User: The target is a DUF2716 domain-containing protein from Actinomycetes: MTLTPCEDPLPADWISLSELPWHRLVTFGPEGYESYARLRLLPDPAHPGESENDVYAEDWRDGQLARLFGLLAAHTATPDDCYFCAWEGLAQGNPPAPAPQVIVPHRRYWLFRGPLADAGNWPESYRLGGAEPAFAWPSDRAWWVTLDVDPHWAGIAGPASLIGYLTADPHLDVVAADPAAPQPAYR
My starting nanobody, numbered sequentially, is: DVQLVESGGGLVQPGGSLRLSCAASGDNISNLLNGWYRQAPGKQRELVATIMRPPRTAYADSVKGRFTISRDNAKNTVYLQMNSLRPEDTAVYYCNAIRISSSEPDPSYWGQGTLVTVSS

Co-folded model of the target and the binder:
């Protein structure tokens, strides 16, 4: 099923009204969760200053993110009623007007609603192709997932028991993270 | 602001290879989402490949396994290695860049294009 565009960005006010520094907000989501983690779509750099030129990307982040969402469905009372943001920078054209936006410093998004199973299934009029959601959260706000265009990892926020469960999953490369600390980055 | 200059196009026989280059100036390519697009005569421009930080890549189905996008941050240059070329790959190829950390709503830039002709 295709996700439904939201004509009212109000459901995303907890992001757009956040006073967190912009990079912290777009990489780990809003504050208020017990624990945070990173799903590594590539390994962390082997040493400080490792060049991204020396890293080969595999196209398996769809498998990793899709597996993550599959697990997260059991950790919300509202798996059929989720919100998703798409970064406007990935669109190959303008959507039909009006197309209200969720705005934070340095990023503008469109907001969509639908089942978690439909993550990334954008309306064709938005010309987003198969882009991954920049943000995903259930309507009960049980957890939060980000995939910003900058890092090699996706941010996860939720209860400590959920983060513990994800870090123990043998098929996901999830590590606990402190959002206030510097994160590993390629040069 | 950001300027992009494509090179490396030309005439090649089916099964051959070409390497396209896109030299960027005005910003570091590590701050950009870079893409290659192509437009064949009488067709709409289509996405071929994208690359961003870390080297997250995506390809059109028609080129997967034959084309490789890469970049060299020291040379501020994005590449498209095209192998096993077919006549249907004939097009003008355009480099594109989108500034990742911009407050502007449409921070995209385009090159002038380089022609690739695959003909026996």
């Amino acid at each position: 099923m295709t996700l439904t565009p939201c004509e009212d960005p109000l459901p995303a006010d907890w992001i757009s009204l956040s006073e967190l520094p912009w990079h912290r907000l777009v990489t780990f989501g809003p504050e208020g969760y017990e624990s945070y983690a990173r799903l590594r779509l590539l390994p962390d750099p082997a040493h400080p200053g490792e060049s991204e030129n020396d890293v080969y990307a595999e196209d398996w982040r769809d498998g990793q993110l899709a597996r993550l969402f599959g697990l997260l469905a059991a950790h919300t009372a509202t798996p059929d009623d989720c919100y998703f943001c798409a970064w406007e920078g990935l669109a190959q054209g303008n959507p039909p007007a009006p197309a209200p936006q969720v705005i934070v410093p340095h990023r503008r998004y469109w907001l969509f609603r639908g089942p978690l199973a439909d993550a990334g299934n954008w309306p064709e009029s938005y010309r987003l192709g198969g882009a991954e959601p920049a943000f995903a959260w259930p309507s009960d706000r049980a957890w939060w997932v980000t995939l910003d265009v900058d890092p090699h990892w996706a941010g996860i926020a939720g209860p400590a028991s959920l983060i513990g469960y994800l870090t123990a999953d043998p098929h996901l490369d999830v590590v606990a993270a402190d959002p206030a600390a510097p994160q590993p980055a390629y040069r | 602001d950001v300027q992009l200059v494509e090179s490396g196009g030309g005439l090649v026989q089916p099964g051959g290879s070409l390497r396209l280059s896109c030299a960027a100036s005005g910003d570091n390519i590590s701050n950009l989402l870079n893409g290659w697009y192509r437009q064949a005569p009488g067709k709409q421009r289509e996405l071929v490949a994208t690359i961003m930080r870390p080297p997250r890549t995506a390809y059109a189905d028609s080129v997967k396994g034959r084309f490789t996008i890469s970049r060299d941050n020291a040379k501020n240059t994005v590449y498209l290695q095209m192998n096993s070329l077919r006549p249907e790959d004939t097009a003008v190829y355009y480099c594109n860049a989108i500034r990742i950390s911009s407050s502007e709503p449409d921070p995209s830039y385009w090159g002038q294009g380089t022609l690739v002709t695959v003909s026996s």

Reply: Every structure and binding outcome here comes from prediction, not measurement.

User: If I introduce N31R/I100V, does binding go down?

Reply: No, predicted binding goes up, making this the reference, the design to build on. Val100 keeps the packing against target Val149 but loses a backbone hydrogen bond to target Arg107, while Arg31 has no steady partner. The pose shifts, bringing binder Leu33 against target Trp87, so neither mutation earns separate credit.

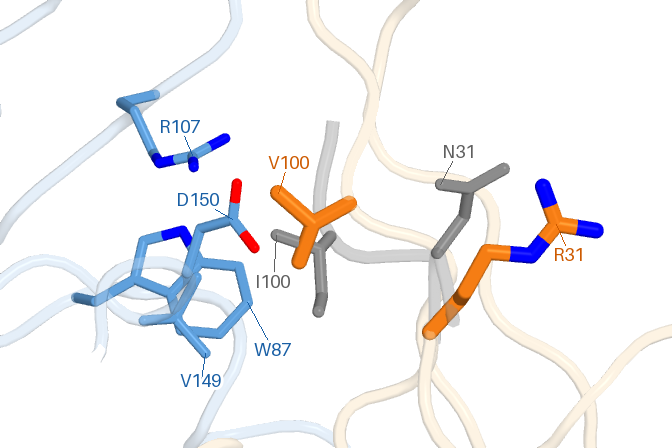
I100V and N31R near target Trp87, Arg107, Val149 and Asp150, with old side chains gray, new ones orange and target residues blue. Each close-up shows one of several predicted models, with close polar atoms joined by dashes; the discussion ignores those that don't recur across predictions.

User: Does the N96D/S102P/P105R variant hold on more tightly?

Reply: Seemingly not; its predicted grip loosens sharply. In the reference, Asn96 rests against target Gln92 and the Ser102 backbone bonds to target Trp22. Proline might distort that loop, but the variant cannot be placed reliably.

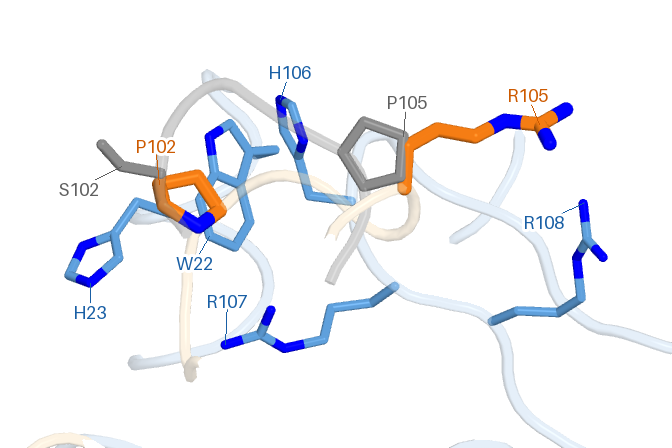
S102P and P105R overlaid on the earlier pose, near target Trp22 and His106.

User: How does N96D/S101R/S108G fare against the reference?

Reply: It is predicted to fare far worse, again without a dependable pose. Glycine removes the side chain of Ser108, which bonds to target Gln92. This step and the previous one share N96D, so a negative charge there may be unwelcome.

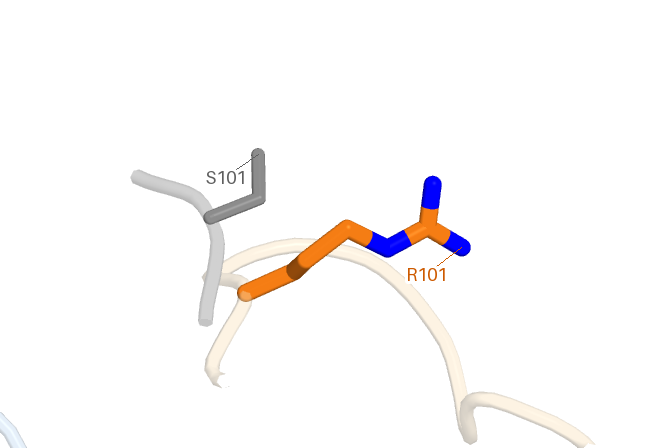
S101R, with no target residue close enough to draw.

User: Would ordering R53G/P54L/S108N give me a better binder?

Reply: No, a far worse one is predicted, with no trustworthy placement. Arg53 forms salt bridges with target Glu52 and Asp150, which glycine cannot replace. That is a plausible cause, though the other mutations may contribute.

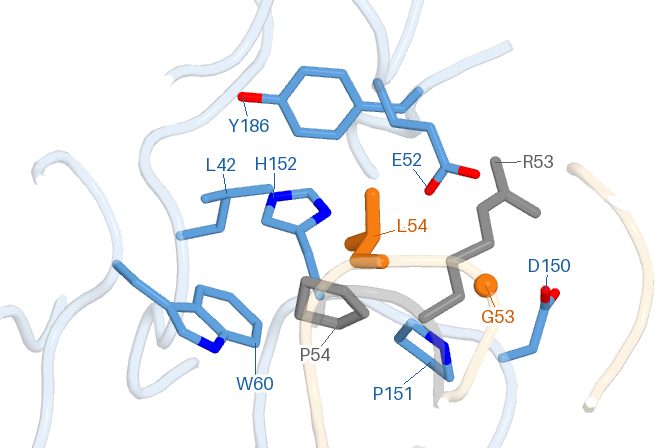
P54L and R53G near target Leu42, Glu52 and Asp150.

User: So if I introduce R53I/S103R/D106N, does binding go down?

Reply: Yes, predicted binding drops. Ile53 lies against target Leu42 and His152 but gives up the salt bridges, and Asn106 trades a bridge with target Arg107 for contact with target Trp87. The packing apparently cannot repay the lost charge pairing.

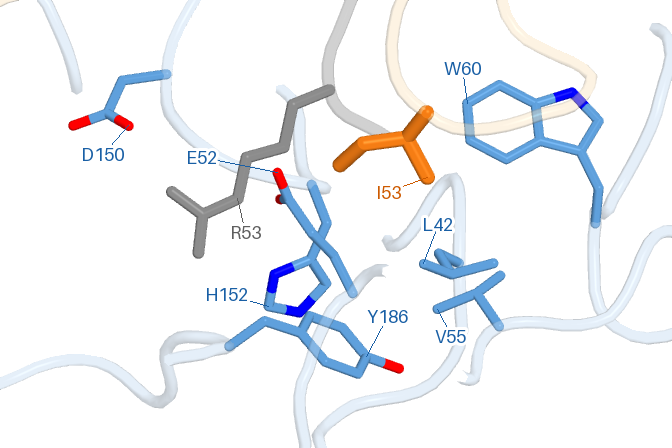
R53I near target Leu42, Glu52, Asp150 and His152.

User: Does L33A/P55Y/S102I/D106E hold on more tightly?

Reply: Seemingly yes; the prediction improves, and this becomes the reference. Tyr55 keeps proline's contact with target Trp60, reaches target Ala57 and bonds to the target's Val55 backbone. The longer Glu106 still pairs with target Arg107 while hydrogen bonding to target Trp87. These gains may outweigh the lost contacts of positions 33 and 102 with target Val149 and Trp22.

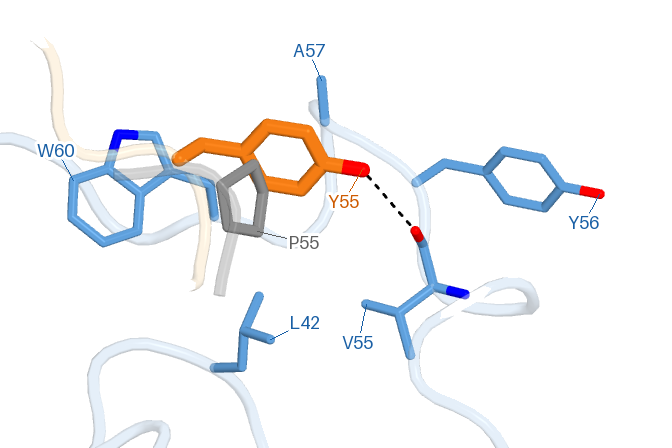
P55Y near target Val55, Ala57 and Trp60.

User: How does P54Y/S103E/S108N compare?

Reply: It fares worse in the prediction. Pro54 touches target Leu42 and Trp60, and tyrosine extends to target Glu52, Pro151, His152 and Tyr186. However, position 108 loses its bond to target Gln92, and Arg53 its bond to the target's Asp150 backbone. The contacts single out no cause.

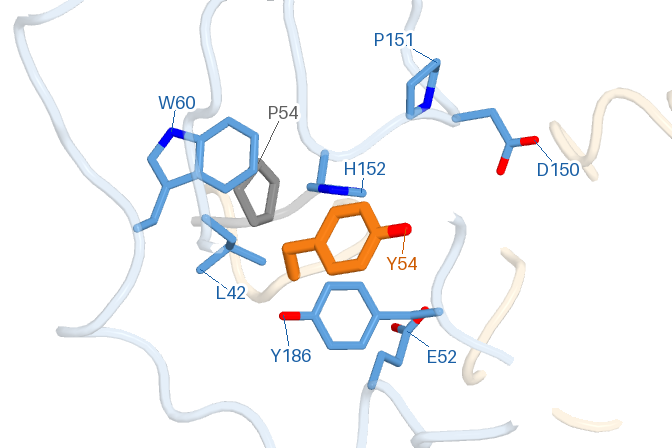
P54Y among target Leu42, Trp60, His152 and Tyr186.

User: Would P54F/Y55N/A58L/S108N give me a better binder?

Reply: No, an equivalent one is predicted, so the reference stays. Phe54 fills the same pocket as tyrosine and Leu58 reaches target Leu90, but Asn55 lets go of target Val55 and Trp60. Gains and losses may cancel.

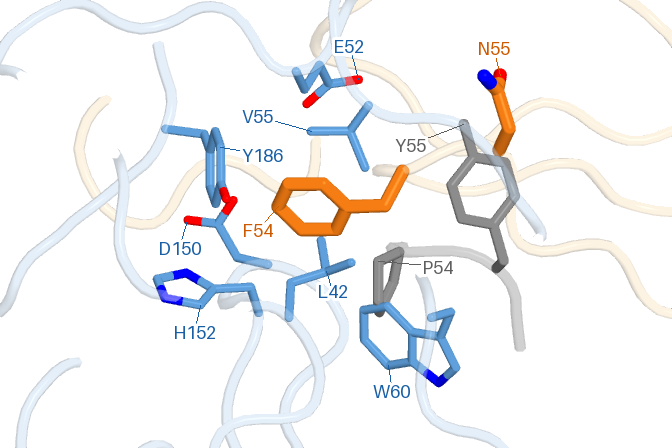
P54F and Y55N near target Val55, Trp60 and His152.

User: If I introduce P54Y/Y55G/S108N, does binding go down?

Reply: Yes, predicted binding drops steeply. Tyr54 fills its pocket, but Gly55 only grazes target Ala57, and binder Arg53 and Arg56 lose bonds to the target backbone. Glycine may leave this loop too flexible.

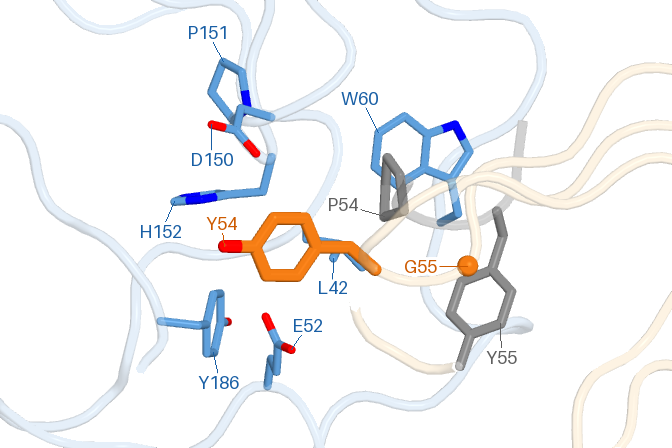
P54Y and Y55G near target Leu42, Trp60 and Asp150.

User: Does P54Y/A58L/S108N hold on more tightly?

Reply: Seemingly not; its modelled grip stays similar, and the reference stands. Tyr54 adds pocket contacts and a bond to the target's Asp150 backbone. Leu58 meets target Leu90 as binder Thr50 leaves it, perhaps just exchanging one contact for another.

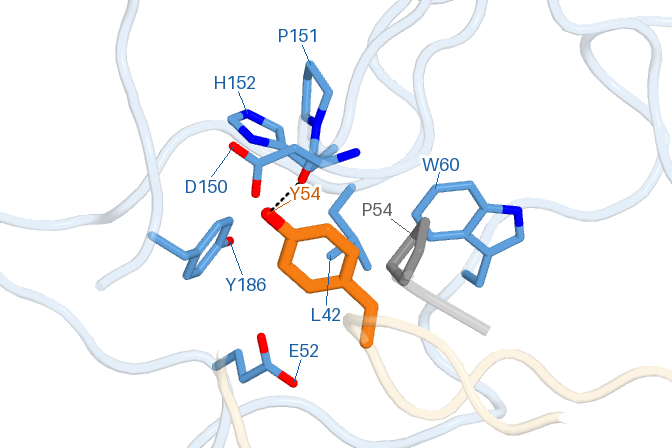
P54Y near target Asp150, Pro151 and His152.

User: How does P54Y/A58L/P107E fare?

Reply: It is predicted to fare better and becomes the reference. Tyr54 and Leu58 pack much as in the previous step, and binder Arg71 pairs with target Glu52. That variant differs only at positions 107 and 108, and Glu107, like the proline, has no steady partner, so direct contacts leave the gain unexplained.

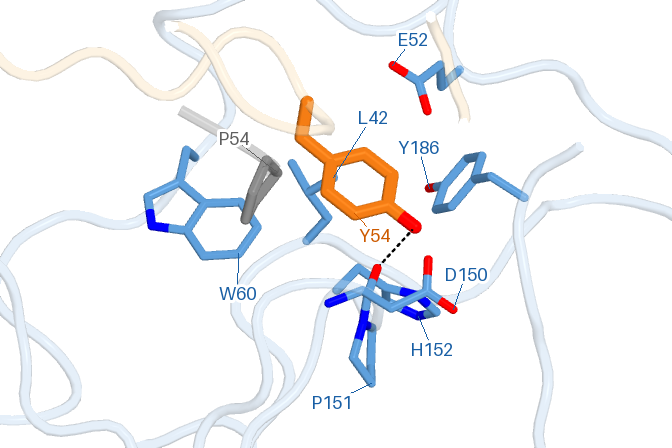
P54Y near target Glu52, Trp60 and Tyr186.

User: Would ordering S30N/R53F/E106F give me a better binder?

Reply: No, the predicted binder is far worse. Phe53 settles on target Val149 and Phe106 on target Glu88 and Gly89, abandoning the salt bridges to target Glu52, Asp150 and Arg107. Position 30 stays marginal. Nonpolar rings seem poor substitutes for these charges.

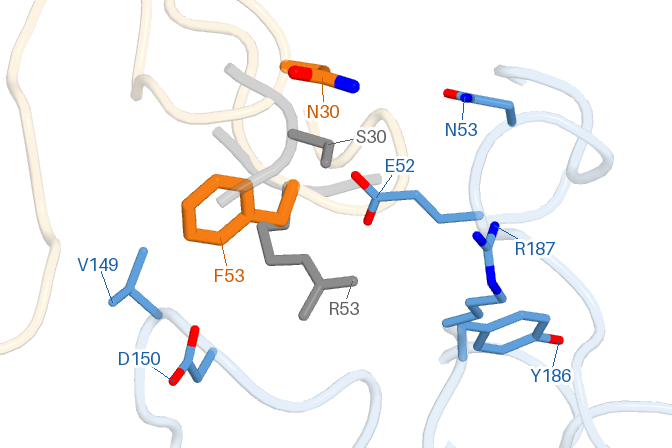
R53F and S30N near target Glu52, Val149 and Asp150.

User: So with N28S/M52L/S108N, does binding go down?

Reply: No, predicted binding rises, and this is the new reference. Leu52 keeps methionine's contact with target Val149 and adds target Leu90, a plausible hydrophobic fit. Asn108 bonds to target Gln92, which serine only brushed, while position 28 makes no steady contact. S108N also appears in losing variants, so it guarantees nothing.

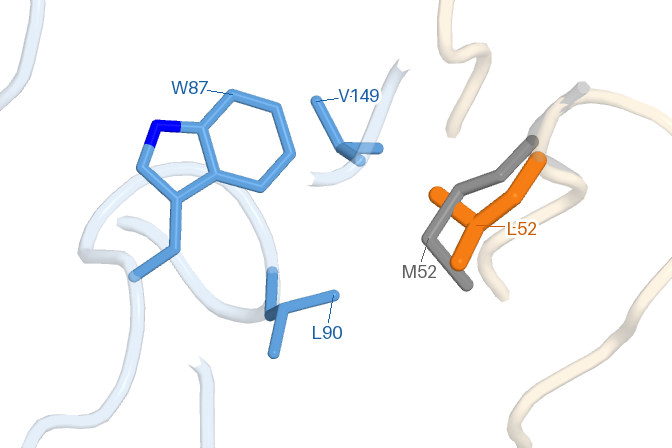
M52L near target Trp87, Leu90 and Val149.

User: Does L32S/N34L/Y55R hold on more tightly?

Reply: Seemingly yes; its predicted grip tightens, so it becomes the reference. Tyr55 was bonding to target Asn53, whereas arginine bonds to the backbones of target Asn53 and Val55, a role suited to its several hydrogen-bond donors. Positions 32 and 34 have no steady contacts, so any effect of theirs is probably indirect.

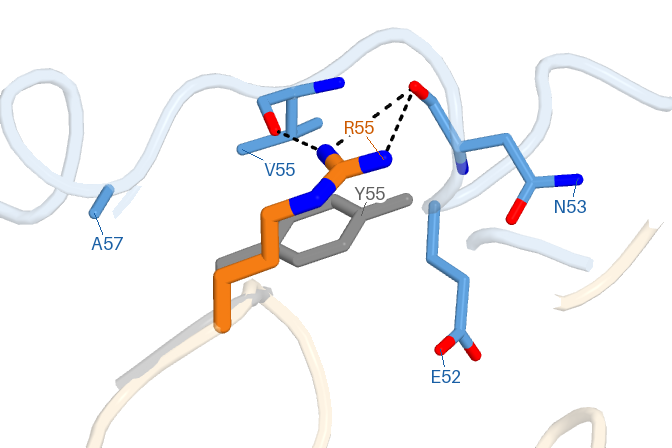
Y55R near target Asn53, Val55 and Ala57.

User: How does R31H/R56S/E106T/N108D compare with the reference?

Reply: It is predicted to fare worse. Positions 31, 56 and 106 lose salt bridges to target Asp150, Glu132 and Arg107, respectively, and Asp108 hardly reaches target Gln92. Thr106 hydrogen bonds to target His106 and Arg107, apparently too little compensation.

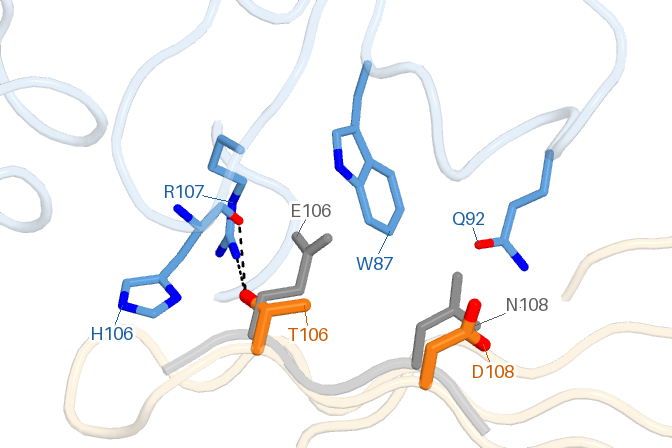
E106T and N108D near target Trp87, Gln92, His106 and Arg107.

User: Would S30Q/R31A/I102F give me a better binder?

Reply: No, a far worse one is expected. Gln30 finds no partner, and Ala31 loses arginine's contacts, including the bridge to target Asp150. Phe102 stays against target Trp22 and Thr27 but drops isoleucine's backbone bond to that same aspartate. Losing both links may explain the fall.

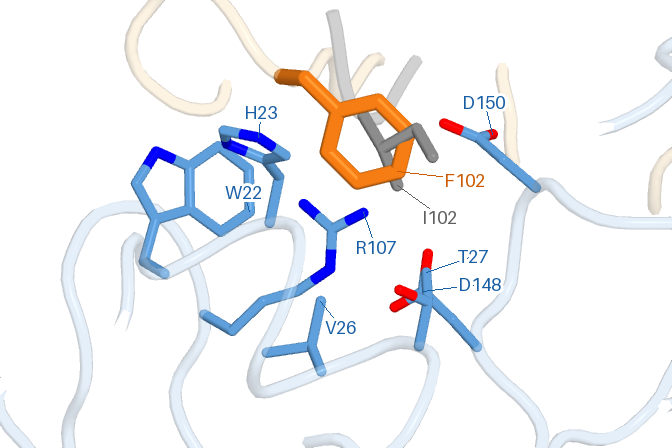
I102F near target Trp22, His23, Thr27 and Asp150.

User: Which design comes out best, and what does this target want?

Reply: The reference from the L32S/N34L/Y55R step is best, predicted to bind far better than the start: DVQLVESGGGLVQPGGSLRLSCAASGDSISRSALGWYRQAPGKQRELVATILRYRRTLYADSVKGRFTISRDNAKNTVYLQMNSLRPEDTAVYYCNAIRVSISEPEENYWGQGTLVTVSS

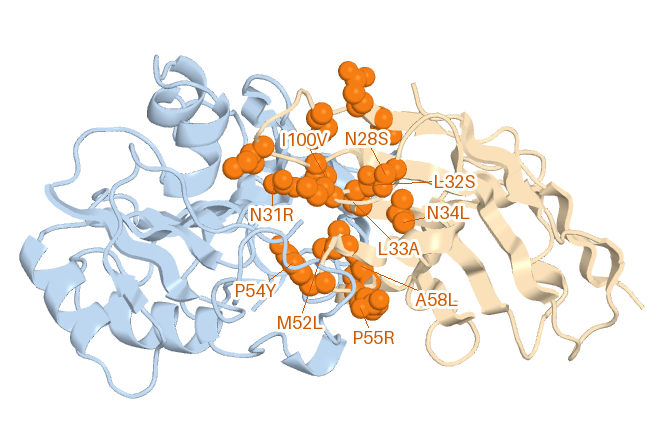
The final complex, with the target pale blue, the binder pale orange and side chains that differ from the start as orange spheres.

Mutations always came in groups, so single-position preferences are inferences. The predictions favor complementary charges: binder Arg31, Arg53 and Arg71 at the acidic patch of target Glu52 and Asp150, Arg56 at target Glu132, and Glu106 between target Arg107 and Trp87.

They also favor aliphatic packing, with Ala33, Leu52 and Val100 over target Trp87, Leu90 and Val149, and Ile102 against target Trp22 and Thr27. Neutral hydrogen-bonding residues, binder Tyr37, Asn96 and Asn108, surround target Gln92. An aromatic ring at binder position 54 fills the pocket by target Leu42, Trp60 and His152, though it does not ensure a gain, and position 55 does best with a long side chain that bonds to the target backbone.

The predictions disfavor variants that strip the charge from binder positions 31, 53, 56 or 106, put glycine at 55, or place aspartate at 96.